# Minibinder interface with scallop microfibril-associated glycoprotein 4

Target, microfibril-associated glycoprotein 4 from Mizuhopecten yessoensis (possibly a single domain): MFIPLNFVQVFQRRIDGATDFLRGWDEYKNGFGDANHEFWLGNEKIHTLTSEDDNEMRVDMEDFETNTAYAKYQRFAIGNAEDDYRLDISGYSGNEGNSLAEHNGQPFSTHDHGNTYCAVTYSGAWWYDNCHSSNLNGLYLFGSSPQYAKGIIWGTWKAYYYSLKSTKMMIRRLAIP

Starting binder, 65 residues: MKDLIRELISLFQTGKATDETLFAMAEVMSIFWNNDDPNPSEDMKEAEELADELNAAYLKWYFKL

Computed backbone of the complex, before any changes:
């Protein structure tokens, strides 16, 4: 089956907090949730989709006051399992800042693999640095929260005490030049 | 556009998707990819909800979820 150019695939969605995202390495590797609702596609599938051809990424976000934000990246890929699905991302454009900039080049970590300090401390799974400016797989804390940086965070937009209402992370396959 | 999206969902869900189904999906999804409007119309919001269902149907079909 042929995948056409500019084909868009969603690989993460948060909507209402119904799905537990505080999962371990194997579940983030294989995927969890429901593609119609809240889900993570799986790092292995995301690697497969981004290893064959160049892909763009787009992140759409919404707060609880009906405001929206987006971030676009001209290049997005993650490494294989041996490289802990390391993030390769560049070419930012968007309207509320680049909260993935420090995460470029970082391996993916969960509470039981990799940078477990950051994943445990901030209750998520991400390409943690020391630790993060975004945390879209974080706890669903329904907006303002005293729990510092543990929520669904896009730091350049809503800072670290506000957990977003919705997120959608998508890739789009580019033509090979 | 919403009727086309519903047709595409059905083609993935019933196992009848073809290369033409994938090309049509790519064109539909690019509309939303290029839409940076923070205040979309209600019609556009409804179409985007259907596009999310389309993407889910495709993922289940492609990855056998």
């Amino acid at each position: 089956m042929f995948i056409p150019l500019n084909f868009v695939q969603v690989f993460q969605r948060r909507i209402d907090g119904a799905t537990d995202f505080l999962r371990g390495w194997d579940e983030y590797k294989n995927g969890f949730g429901d593609a119609n609702h809240e889900f993570w596609l799986g790092n292995e599938k995301i690697h497969t989709l981004t290893s064959e051809d160049d892909n763009e990424m787009r992140v759409d976000m919404e707060d609880f006051e009906t405001n929206t934000a987006y971030a676009k990246y001209q290049r997005f890929a993650i490494g294989n399992a041996e490289d802990d699905y390391r993030l390769d991302i560049s070419g930012y454009s968007g309207n509320e800042g680049n909260s993935l900039a420090e995460h470029n080049g970082q391996p993916f970590s969960t509470h039981d693999h990799g940078n477990t300090y950051c994943a445990v401390t901030y209750s998520g799974a991400w390409w943690y640095d020391n630790c993060h400016s975004s945390n879209l797989n974080g706890l669903y804390l329904f907006g303002s929260s005293p729990q510092y940086a543990k929520g669904i965070i896009w730091g350049t937009w809503k800072a670290y005490y506000y957990s977003l209402k919705s997120t959608k992370m998508m890739i789009r396959r580019l033509a090979i030049p | 556009m919403k009727d086309l999206i519903r047709e595409l969902i059905s083609l993935f869900q019933t196992g009848k998707a073809t290369d033409e189904t994938l090309f049509a999906m790519a064109e539909v999804m690019s509309i939303f990819w290029n839409n940076d409007d923070p205040n979309p119309s209600e019609d556009m919001k409804e179409a985007e909800e259907l596009a999310d269902e389309l993407n889910a149907a495709y993922l289940k079909w492609y990855f056998k979820l």

Binder helix 2 lay across the target's N-terminal residues and reached a strand surface around R58 and R172. Helix 3 ran past target V10, R13 and K168 toward L41 and K45. Every structure and binding outcome here was predicted, and nothing was measured. Each mutant was built on the running best and compared with it.

## Helix contacts along the target's strands and loops

The predicted grip of the N34D mutant neither tightened nor loosened. At the end of helix 2, asparagine had only grazed target R172, whereas aspartate formed a salt bridge with it. Binder N35 lost its backbone hydrogen bond to target R58, perhaps offsetting the gain. The starting design stayed.

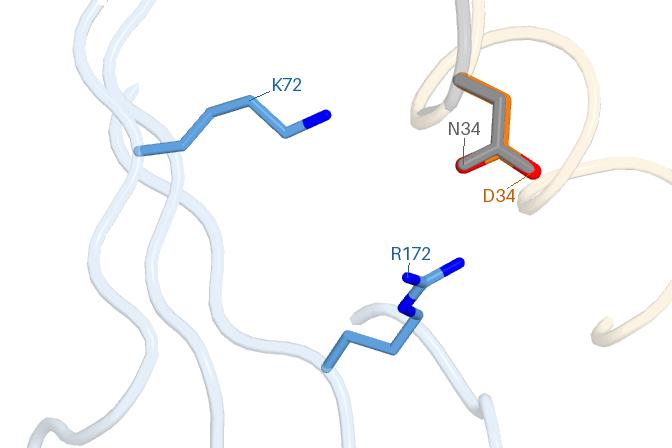
N34D near target K72 and R172, with the old side chain gray, the new one orange and target residues blue. Throughout, dashed lines are the polar contacts of just the one model drawn; the text follows the consensus of the predictions, so the two can differ.

Per the model, A56I probably impaired recognition severely. This helix 3 alanine had rested against target A35 and N36. The mutant could not be placed reliably, so a lack of room for branched isoleucine is only an inference.

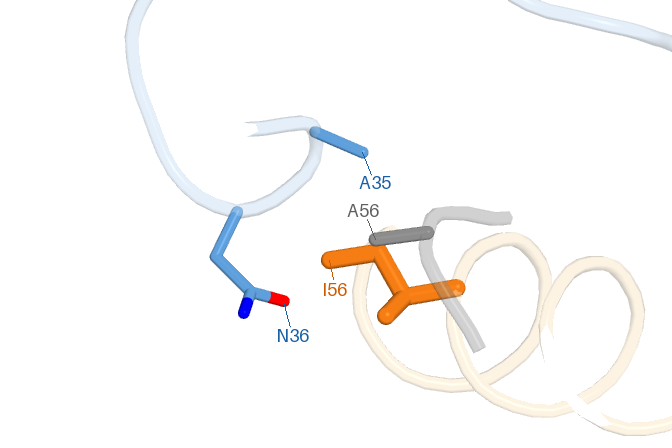
A56I beside target A35 and N36.

Scoring M25Y suggested poorer binding. Tyrosine kept methionine's packing on target F7 and added a hydrogen bond to the target's V8 backbone. However, binder L22 and F23 lost contact with target M1 and F2, so the rigid ring may have unsettled helix 2.

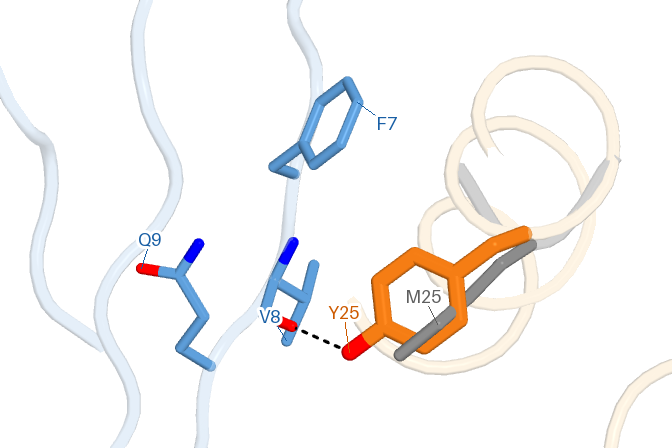
M25Y with target F7, V8 and Q9.

The modelled grip of the K60A mutant loosened. The helix 3 lysine had formed a salt bridge with target D34, while alanine made no lasting contact. Losing all touch with this loop plausibly contributed, and binder F63 also left target L41.

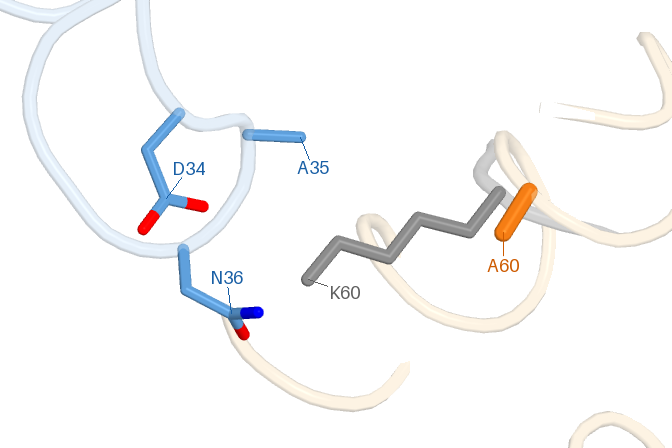
K60A opposite target D34, A35 and N36.

Per the model, F63Y probably enhanced recognition, and it became the running best. Near the end of helix 3, the ring kept target L41 and K45 but lost L49, while binder L59 gained target A35. A hydroxyl may suit the polar surroundings of K45, though no new hydrogen bond appeared.

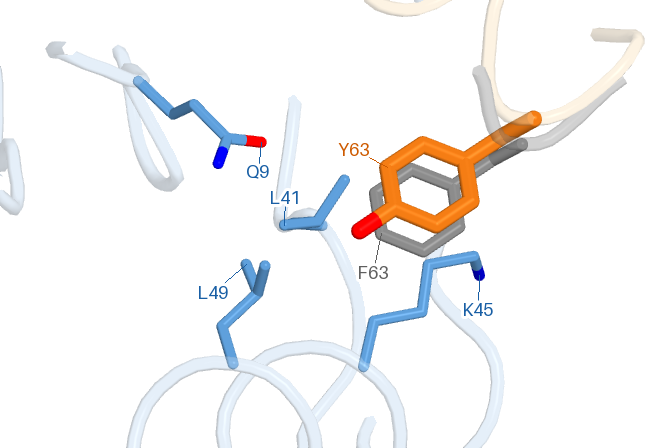
F63Y among target Q9, L41, K45 and L49.

## The N-terminal patch, the R58 surface and helix 3

Scoring L22F+D36Y suggested much poorer binding. Phenylalanine added target I3 to leucine's contacts with M1, P4 and F7. In the binder's loop, tyrosine packed on target R58 and Y70 but gave up aspartate's salt bridge to R58, and nearby backbone hydrogen bonds disappeared. The lost charge pair is a plausible cause, though neither replacement was tested alone.

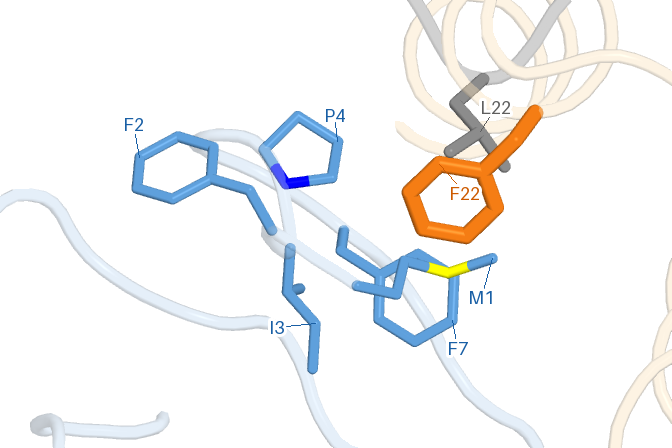
L22F against target M1, F2, I3, P4 and F7.

The computed grip of the M29F+Y58K mutant loosened. Binder position 29 packed on target V8 with either side chain. Binder Y58 had covered target I3, F7 and Q9, whereas lysine offered only a hydrogen bond to Q9. Other contacts with target M1 and F7 also vanished, suggesting poorer coverage of this hydrophobic patch by the double mutant.

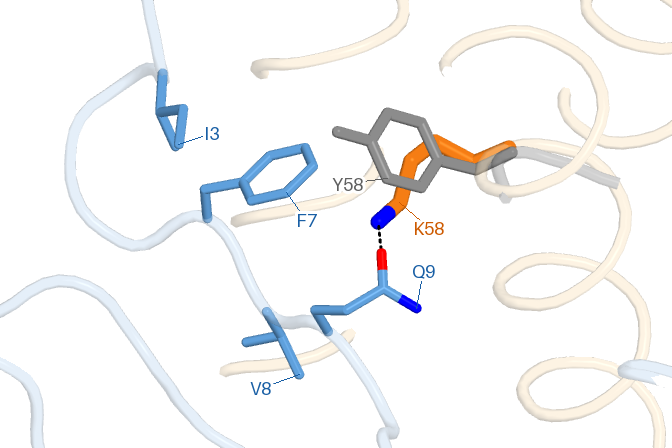
Y58K near target I3, F7, V8 and Q9.

Per the model, K60S+Y63F probably impaired recognition greatly. Serine lost the salt bridge to target D34 and made no stable contact in its place. The restored phenylalanine traded target L41 for L49. Both replacements resembled earlier, less favorable states, so both may have contributed.

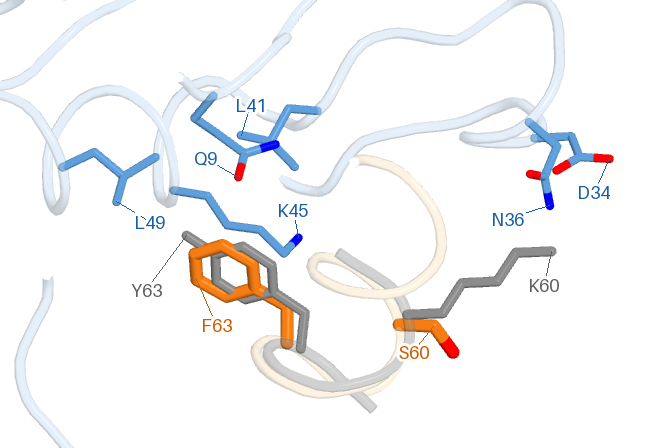
Y63F and K60S with target D34, N36, L41, K45 and L49.

Scoring D36V+L59W suggested far weaker binding. Valine kept target Y70 but could not pair with R58. On helix 3, tryptophan left leucine's partners A35 and F39, kept L41, reached Q9 and L49, and hydrogen-bonded to the target's V10 backbone. Either the missing charge or the displaced packing could have been responsible.

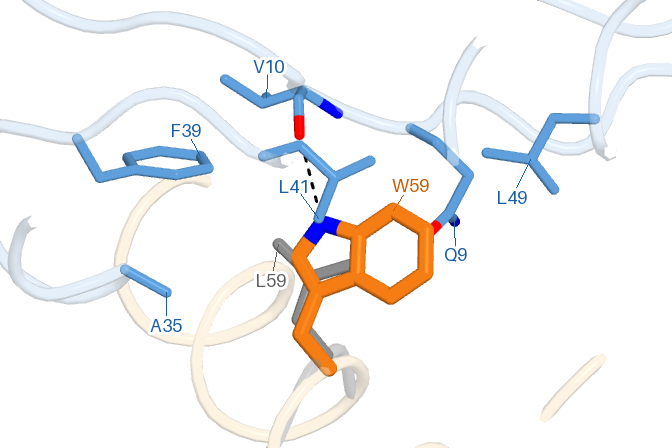
L59W among target Q9, V10, A35, F39, L41 and L49.

The predicted grip of the D52Q+K60N mutant was about unchanged. On helix 3, glutamine exchanged salt bridges with target R13 and K168 for a hydrogen bond to R13 and packing on K168. Asparagine lost target D34 and just brushed A35 and N36. These salt bridges thus appeared dispensable in this combination. The F63Y design remained the running best.

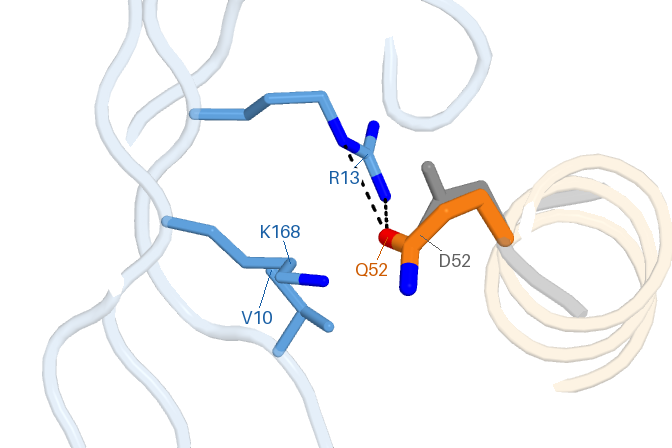
D52Q beside target V10, R13 and K168.

## The end of helix 2 and the middle of helix 3

Per the model, W33Y+N34D probably enhanced recognition, and both replacements were carried forward. Tyrosine kept tryptophan's packing on target V8, E56, R58, M170 and R172, and added hydrogen bonds to the backbone of target M57 and R58. Binder D34 paired with target R172, while binder S30 gained hydrogen bonds to R172 and the target's N6 backbone. N34D alone had made little difference earlier, pointing to tyrosine or the combination.

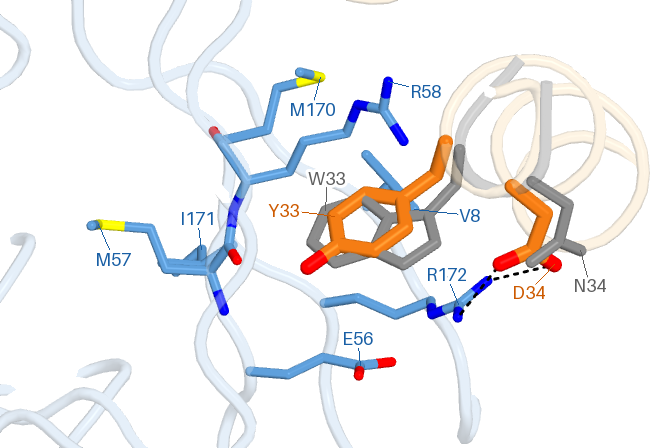
W33Y and N34D against target V8, E56, M57, R58, M170 and R172.

Scoring D52E+Y58E suggested much poorer binding. The longer acid at binder position 52 kept both salt bridges, to target R13 and K168. Glutamate at 58 retained target F7 but lost I3 and Q9. As with lysine, a charged side chain may have covered this patch poorly, although its effect was not isolated.

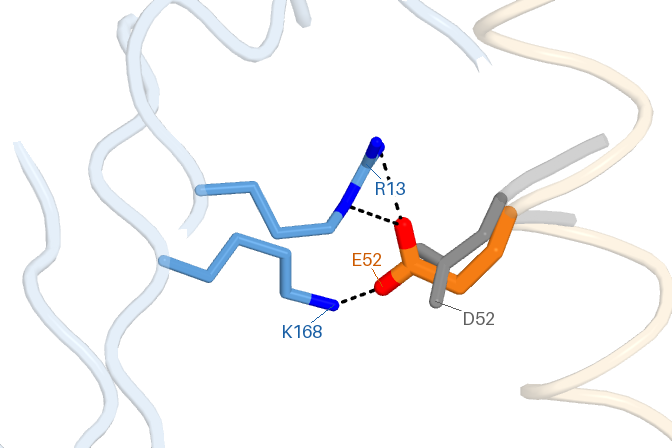
D52E with target R13 and K168.

The modelled grip of the N55V+L65I mutant tightened, making it the running best. Valine gave up asparagine's hydrogen bond to the target's V10 backbone but still packed on that residue. At the binder's C-terminus, isoleucine grazed target L41, where leucine had made no consistent contact. A nonpolar partner may suit V10, but the contacts did not clearly explain the gain or assign it to either replacement.

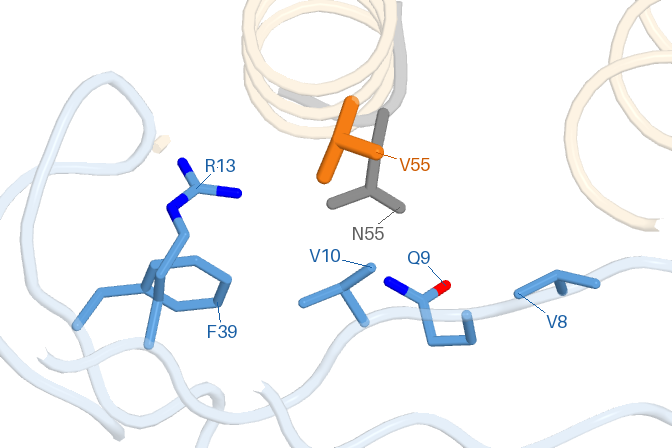
N55V near target V8, Q9, V10, R13 and F39.

Per the model, Y33F+E48R probably left recognition intact. Phenylalanine lost the hydroxyl's hydrogen bonds but added packing on target K72 and I171. On helix 3, arginine removed both a salt bridge to target K168 and a likely repulsion from target D60. Gains and losses may have cancelled, and neither replacement was kept.

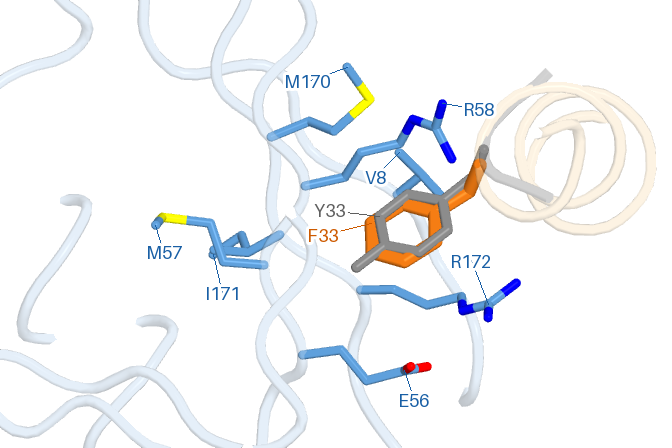
Y33F against target V8, E56, M57, R58, M170 and R172.

Scoring Y33W suggested poorer binding. Tryptophan packed on much the same surface, but tyrosine's side-chain hydrogen bonds were gone. Binder S30 also lost its bond to target N6, and binder D52 its salt bridge to target R13. This single reversal supported keeping tyrosine. Since phenylalanine had been tolerated alongside E48R, the smaller ring may matter more than the hydroxyl.

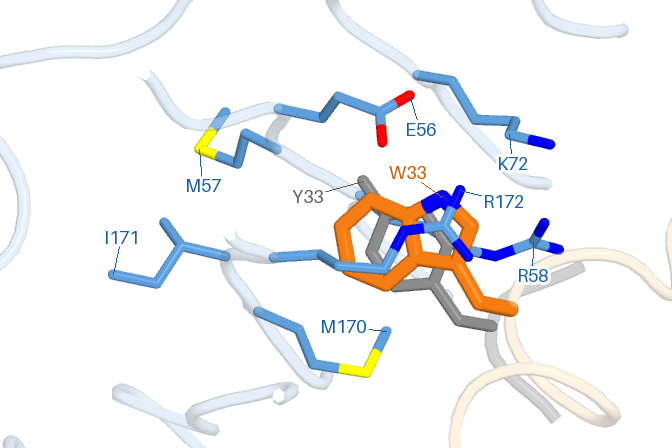
Y33W with target E56, M57, R58, K72, M170 and R172.

The computed grip of the F23S+L59Y mutant neither tightened nor loosened. Serine scarcely reached target P4, on which phenylalanine had packed. Tyrosine kept leucine's contacts with target A35 and F39, adding L41 and a hydrogen bond to the target's V10 backbone. A gain on helix 3 may have balanced a loss on helix 2. The running best stood.

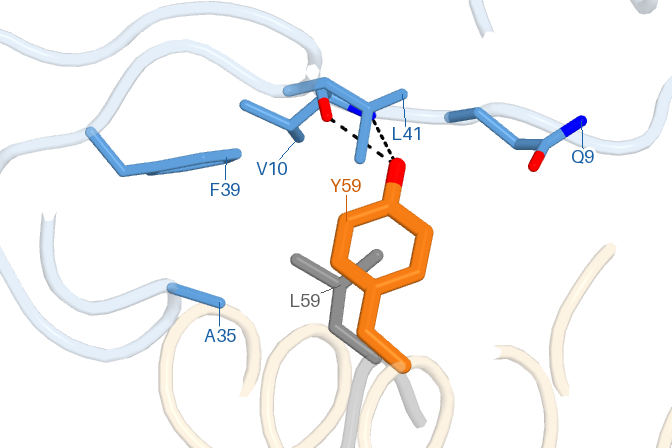
L59Y among target Q9, V10, A35, F39 and L41.

## The final interface

The best design carried W33Y+N34D+N55V+F63Y+L65I. It had a confidently modelled interface and was predicted to bind far better than the start.

Final binder: MKDLIRELISLFQTGKATDETLFAMAEVMSIFYDNDDPNPSEDMKEAEELADELVAAYLKWYYKI

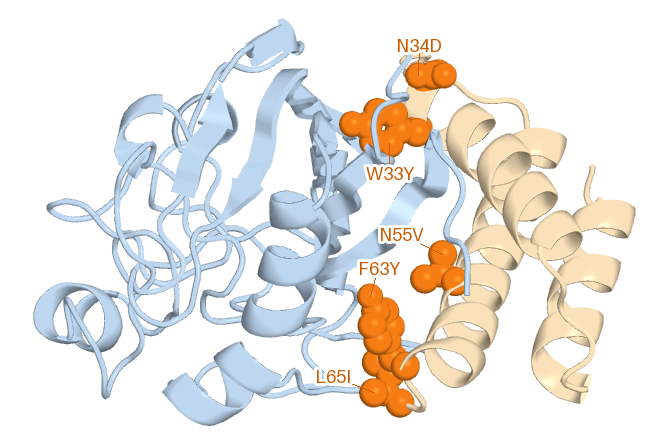
The final complex, with the target pale blue, the binder pale orange and side chains that differ from the start as orange spheres.

The predictions favored tyrosine over tryptophan at binder position 33, on the target surface formed by V8, R58, M170 and R172. Acids at binder 34 and 36 complemented target R172 and R58, although the first added little alone. On helix 3, they favored alanine at 56 against target A35 and N36, and tyrosine at 63 against target L41 and K45. Valine at 55, facing target V10, was favored together with isoleucine at 65. The target's N-terminal patch appeared to suit methionine at binder 25 and an aromatic ring at 58.

The predictions argued against isoleucine at binder 56, tyrosine at 25 and alanine at 60, where lysine reached target D34. Removing the acid at binder 36 or putting a charge at 58 also accompanied poorer predicted binding, though only in double mutants. Extra contacts alone were an unreliable guide, since several bulky replacements gained some while the mutant as a whole fared worse.